Biochemist: The starting design is a 63-residue minibinder against a colicin immunity protein from Enterobacterales.

Target sequence: MSIYLKDYIDSFIEKKITADEFADSYMSKWKCERDGNLLEKDEDHLSELLSSTFCLADMYNPDDDREEYELNEDQLRDGINKLVLDYLTKK

Starting binder: SMSLDQFISLLAKETGASERIANLARQKLIDNGFDIDNPEPKKHEYFAARRTFQLLKARLANQ

Folding the sequences together gives this model.
Amino acid sequence: MSIYLKDYIDSFIEKKITADEFADSYMSKWKCERDGNLLEKDEDHLSELLSSTFCLADMYNPDDDREEYELNEDQLRDGINKLVLDYLTKK
Amino acid sequence: SMSLDQFISLLAKETGASERIANLARQKLIDNGFDIDNPEPKKHEYFAARRTFQLLKARLANQ
């Protein structure tokens, strides 16, 4: 049901979208699907990938005022790549 | 029904997070409009909350 969010993640991994655009747009799309009761329909592994990606996007900060827990672009991309790998190997 | 505070306490215990981590996680969930005042949070709510704890713990424990 939330295959749209998965396709958007894939586009980011393929570098078709900037980190700034991805973080803002993904969070907005995720919240829209949450409020539309679509996220609850995903199978468990997909649901974990999509929600974990939201958390990484939420912690992304492109600027120099990043808090200790916040991510730069490289950290965001590395985190999402790992989440997708874990999803594909069904961890 | 489980309150937000009970849910945060459960996740803090599950992840081994400190009270500081739990307070930060709680605030992030509130800011993102998570409403966890029900007896069984939906799986996407649980996964997002647990991941928030895990990320904060990992990121701040290495400082």

How does the binder sit?

Structural biologist: Its third helix runs from the target's acidic E40, D44 and E48, across nonpolar C55, L56 and M59, to a loop carrying Y69. The binder's second helix and the following loop add contacts alongside. Every structure and outcome here comes from computation, not measurement.

Biochemist: What happens with binder mutations F34Q, in a loop, and A48Q, in helix 3?

Structural biologist: Predicted affinity is about unchanged, so the starting design remains the current lead. Q48 reaches target W30, F54 and C55, where alanine hardly made contact, but Q34 gives up phenylalanine's packing against W30. The gain and loss may cancel.

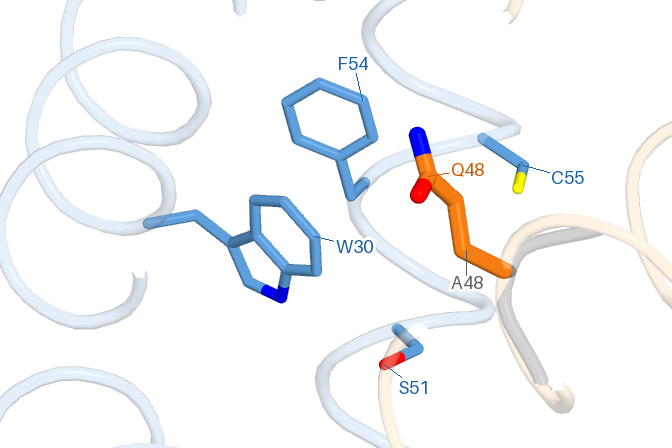
A48Q beside target W30, S51, F54 and C55, with the old side chain gray, the new one orange and target residues blue. Each close-up shows one of several predicted models, with close polar atoms joined by dashes; the discussion ignores those that don't recur across predictions.

Biochemist: What about F34L with L55V and L56R in helix 3?

Structural biologist: This mutant is expected to reduce affinity sharply and is dropped. L34 loses target W30. The shorter V55 keeps target M59 but no longer reaches C55 or L56, and R56 keeps target Y69 but loses M59. Uncovering that nonpolar surface is probably costly, though no single mutation can be blamed.

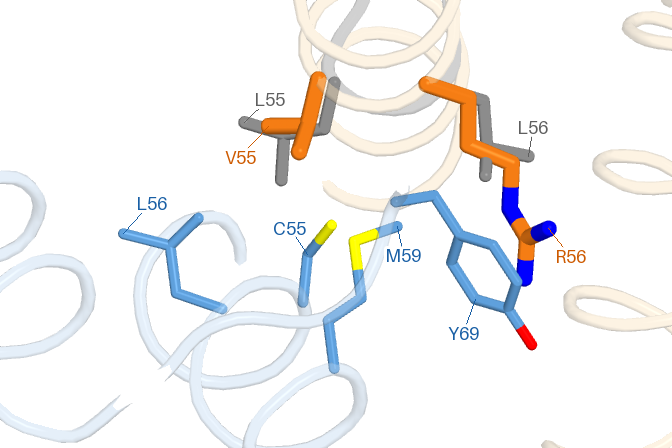
L55V and L56R with target C55, L56, M59 and Y69.

Biochemist: And H44Y with F47Y, early in helix 3?

Structural biologist: The modelled interaction gets much stronger, and this mutant becomes the current lead. Y44 retains histidine's contacts with target W30, L39, E40 and S51, and its larger ring also reaches R34. Y47 stays against target S47 and E48 but leaves D44. These modest shifts do not readily explain so large a gain.

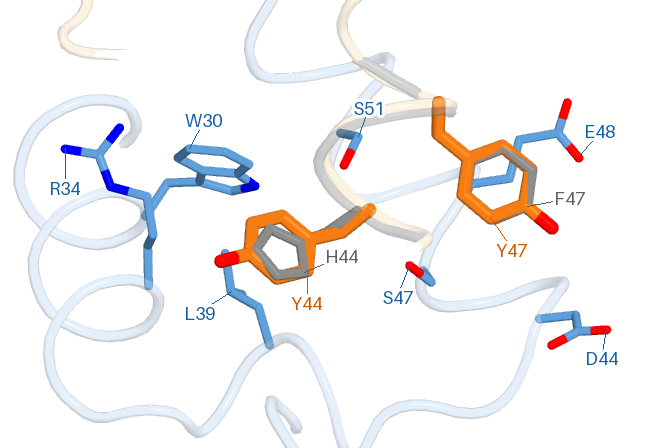
H44Y and F47Y with target W30, R34, L39, D44, S47, E48 and S51.

Biochemist: How about S9D in helix 1, with T52Y and K57Y in helix 3?

Structural biologist: The predicted effect is positive, and all three join the current lead. Threonine only grazed target C55 and M59, whereas Y52 lies against both and hydrogen-bonds to D58. Tyrosine suits such a boundary, offering a ring to nonpolar side chains and a hydroxyl to a carboxylate. Binder positions 9 and 57 make no lasting target contact before or after, so Y52 is the likeliest contributor, although it is not tested alone.

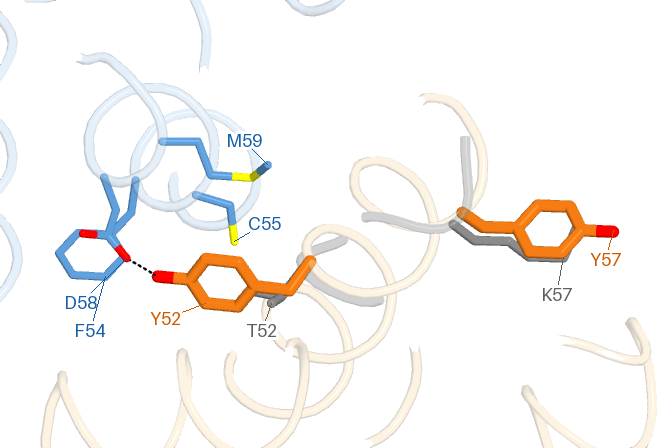
T52Y and K57Y, shown with target F54, C55, D58 and M59.

Biochemist: What do N32G in helix 2 and L60R in helix 3 do?

Structural biologist: They are expected to reduce affinity, so neither is kept. Glycine preserves the backbone hydrogen bond to target R34, but loses asparagine's hydrogen bonds to K31 and D58 and its packing against F54. R60 abandons leucine's contacts with target E68 and Y69. Either loss could matter.

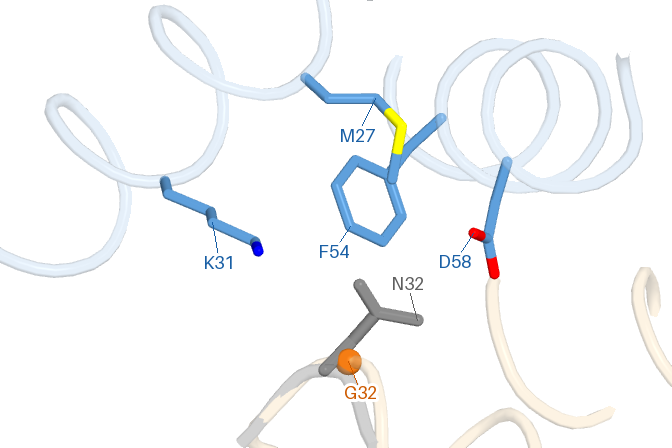
N32G with target M27, K31, F54 and D58.

Biochemist: Suppose the mutations are K42N, just before helix 3, and R59T, near its far end?

Structural biologist: The predicted effect is neutral, and the current lead stands. N42 loses the salt bridge to target E40. T59 rests against target E68 and Y69 without arginine's hydrogen bonds to that loop's backbone. These polar links look dispensable, perhaps because water competes for them.

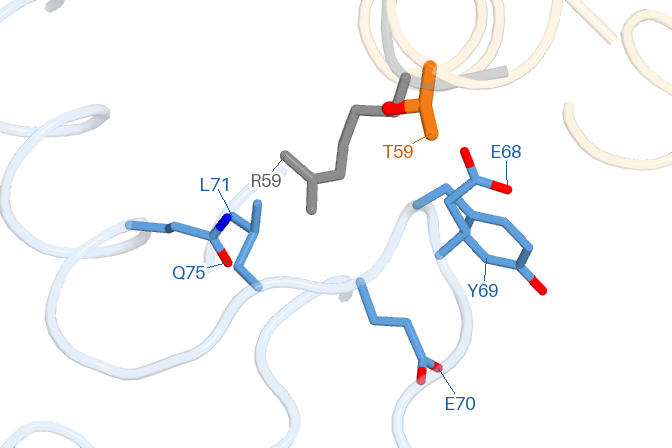
R59T with target E68, Y69, E70, L71 and Q75.

Biochemist: How does the loop mutation G33D fare with Y44N and Y52H?

Structural biologist: Modelled affinity stays about level, so nothing carries forward. Binder position 33 still only brushes target R34. N44 loses target W30, R34 and E40 while keeping L39. H52 trades target M59 for F54 and still hydrogen-bonds to D58, suggesting that another polar ring can serve there.

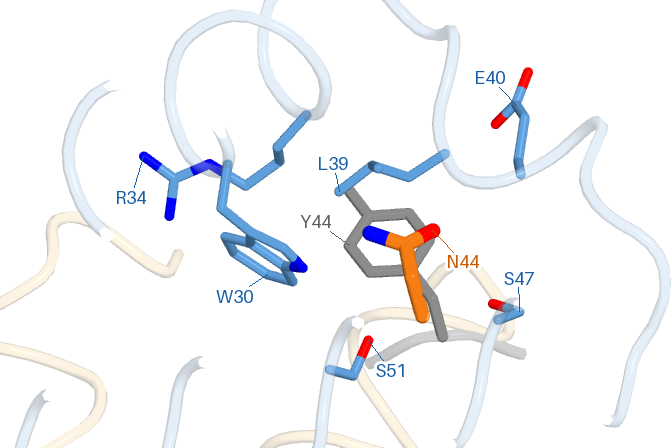
Y44N with target W30, R34, L39, E40, S47 and S51.

Biochemist: What about L55M with R59F?

Structural biologist: No real change in affinity is expected, and the current lead stays. Methionine, flexible and nonpolar, covers target C55, L56 and M59 as leucine did, and adds L71. F59 lies against the target's Y69 loop without arginine's hydrogen bonds. Binder R51 also loses its salt bridge to target E48, with no evident net cost.

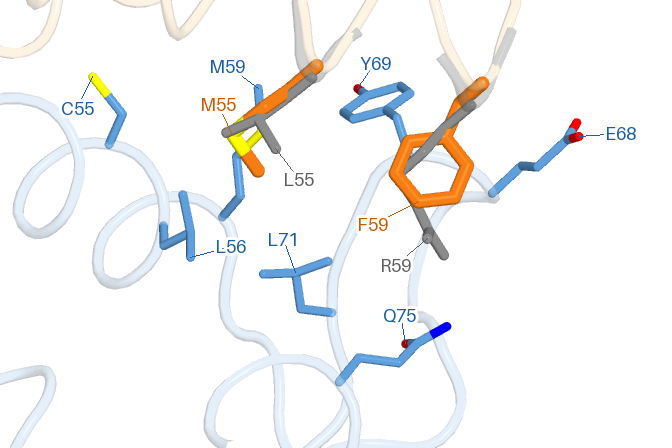
L55M and R59F with target C55, L56, M59, E68, Y69 and L71.

Biochemist: And Y44A with Y47F?

Structural biologist: The modelled interaction is about as strong as before, so the tyrosines remain. F47 touches the same target residues, S47 and E48. A44 keeps only target L39 and the backbone hydrogen bond to S51. That is surprising, given the predicted gain when both tyrosines arrived. New contacts from binder F34 and K43 might compensate, or Y52 might lessen the dependence on this end, but the contacts do not settle it.

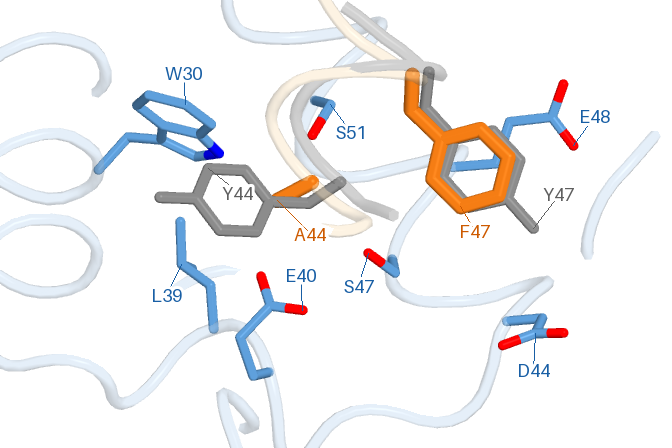
Y44A and Y47F with target W30, L39, E40, S47, E48 and S51.

Biochemist: What comes of S1Q, N38S and K42S, all outside the helices?

Structural biologist: Predicted affinity hardly moves, and none is adopted. Binder positions 1 and 38 stay clear of the target. S42 replaces lysine's salt bridge to target E40 with a hydrogen bond, again suggesting that this charge is optional.

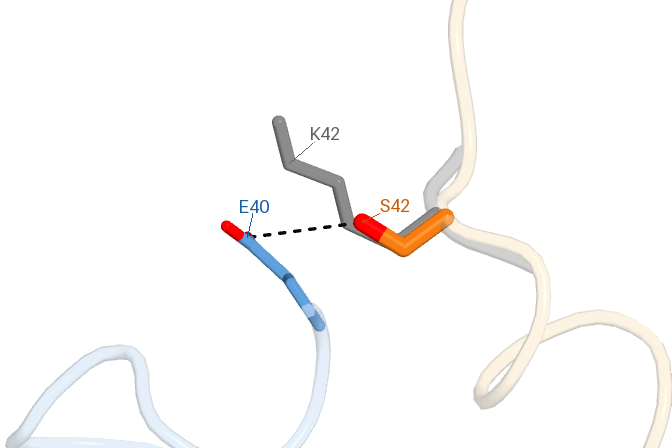
K42S with target E40.

Biochemist: What if Y52F comes with R59N?

Structural biologist: The predicted effect is negligible, leaving the current lead in place. Without the hydroxyl, F52 cannot hydrogen-bond to target D58, but it still covers C55, D58 and M59 and adds F54. N59 keeps only packing against target Y69. I infer that the ring at binder position 52 matters more than its hydrogen bond.

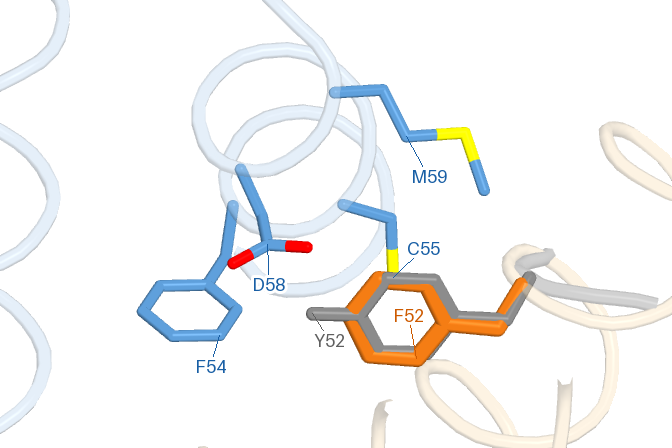
Y52F with target F54, C55, D58 and M59.

Biochemist: How does a mutant with Y44R, Y47R and R59I compare?

Structural biologist: Its modelled interaction gets far weaker, and it is discarded. R44 forms a salt bridge with target E40, and R47 with D44 and E48. However, position 44 loses target W30 and R34, and binder K43 loses its own bridge to D44. I59 retains just target Y69, as the tolerated N59 did, so suspicion falls on the new arginines. Crowding positive charges near binder K43 and R51, or stripping water from them, may cost more than the bridges return.

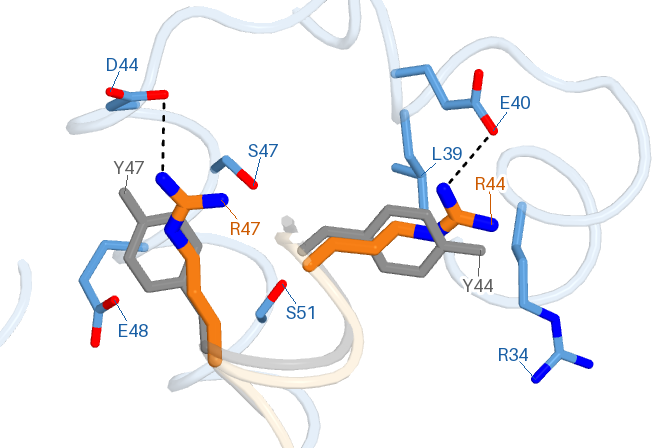
Y44R and Y47R with target R34, L39, E40, D44, S47 and E48.

Biochemist: What about K43Q, Y44H and R59H, all in helix 3?

Structural biologist: Affinity is expected to stay much the same, so the current lead holds. Q43 swaps a salt bridge for a hydrogen bond to target D44. H44 loses target R34 but keeps W30, L39 and E40. H59 still hydrogen-bonds to the backbone of target E68, though no longer to Y69 or E70. Each preserves part of the old role, which may be enough.

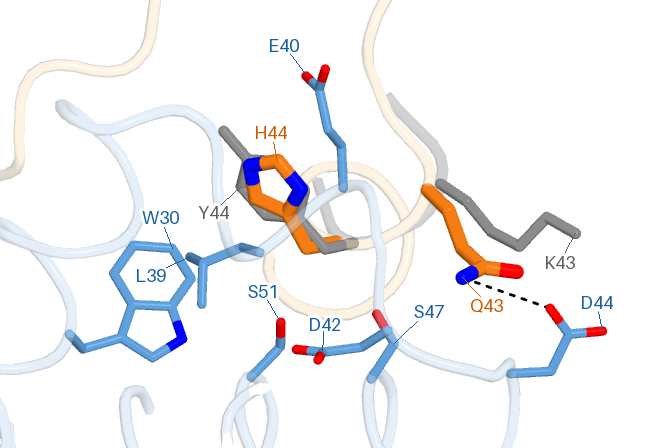
K43Q and Y44H with target W30, L39, E40, D42 and D44.

Biochemist: And R50M in helix 3, with Q63E at the C-terminus?

Structural biologist: The computed effect is neutral, and both are left behind. Arginine and methionine alike only skim target E48. E63 brings a negative charge near target E68, which glutamine scarcely touched, but a mobile chain end can probably ease that repulsion.

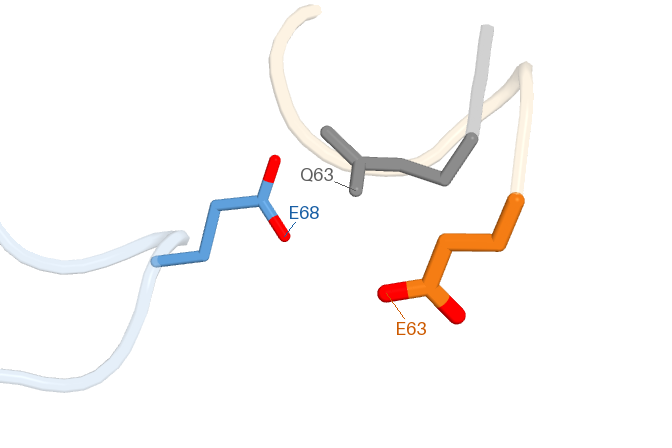
Q63E with target E68.

Biochemist: What does L24V in helix 2 do alongside F34I?

Structural biologist: Modelled binding is essentially unaltered, and the current lead continues. The shorter V24 nearly loses leucine's contact with target Y69, while I34 leaves target W30 and just grazes R34. Neither of the old contacts seems essential.

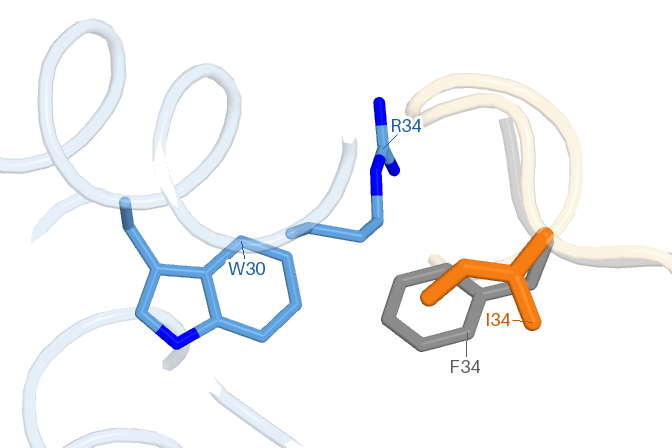
F34I with target W30 and R34.

Biochemist: How about the loop mutation P39R with Y44A and R50K?

Structural biologist: There is no appreciable predicted effect, so none is retained. Binder position 39 stays off the interface, and K50 loses a marginal contact with target E48. A44 again sheds target W30, R34 and E40 but keeps L39 and the backbone bond to S51. A large side chain there appears unnecessary in this background.

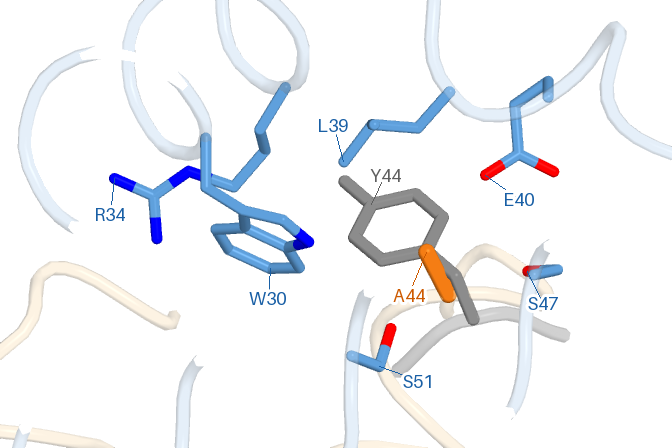
Y44A with target W30, R34, L39, E40, S47 and S51.

Biochemist: What happens with G33A and R59L?

Structural biologist: Expected affinity is similar, and the current lead is unchanged. A33, like glycine, hardly meets target R34. L59 rests against target Y69, giving up L71 and the backbone hydrogen bonds, which fits the broad tolerance at this position.

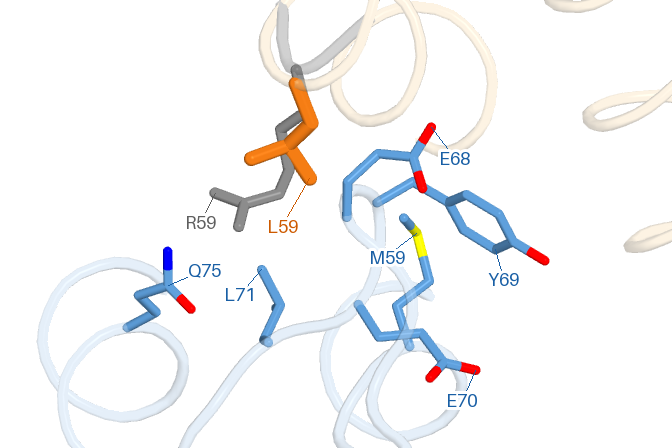
R59L with target M59, E68, Y69, E70, L71 and Q75.

Biochemist: And F34Y with L56H and L60I?

Structural biologist: The predicted effect is negative, so this mutant is set aside. Y34 largely withdraws from target W30, and I60 keeps target Y69 but loses E68. H56 still meets target M59 and Y69, though a polar ring may suit them less than leucine. Binder N32 also loses its hold on target K31. The cost cannot be assigned to one mutation.

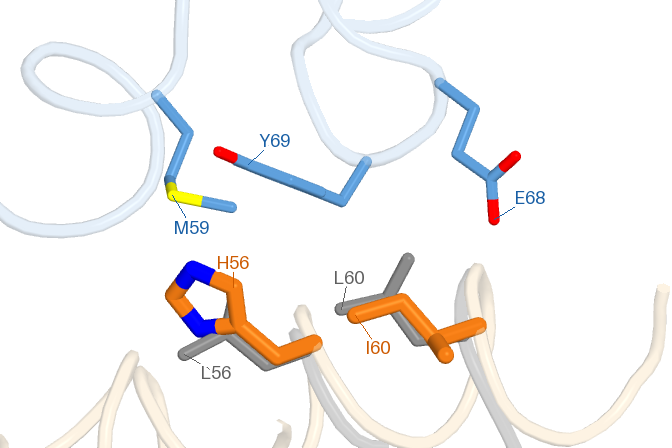
L56H and L60I with target M59, E68 and Y69.

Biochemist: Which design comes out best overall?

Structural biologist: The one carrying S9D, H44Y, F47Y, T52Y and K57Y. Its modelled interaction is much stronger than the starting design's, and its interface is predicted with confidence.

Final binder: SMSLDQFIDLLAKETGASERIANLARQKLIDNGFDIDNPEPKKYEYYAARRYFQLLYARLANQ

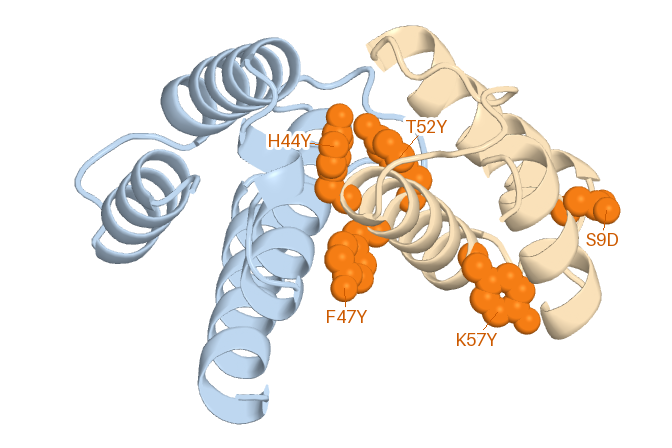
The final complex, with the target pale blue, the binder pale orange and side chains that differ from the start as orange spheres.

Biochemist: So what does this target want from a binder?

Structural biologist: The predictions favor nonpolar cover over target C55, L56, M59 and Y69. On the binder, that means an aromatic ring at 52, leucine or methionine at 55, and leucines at 56 and 60. They also favor keeping binder N32, which hydrogen-bonds to target K31 and D58. Binder R51 engages target E48 and S52, although it is never varied. Tyrosines at binder 44 and 47 bring a large predicted gain together, yet prove replaceable in the improved design. Binder positions 42, 43 and 59 tolerate losing their charge.

The predictions argue against shortening or adding polarity to the binder's leucine cluster, removing the N32 side chain, or placing arginines at both 44 and 47, though each warning rests on combined mutations. Even on this acidic target, they favor preserving nonpolar packing over adding salt bridges.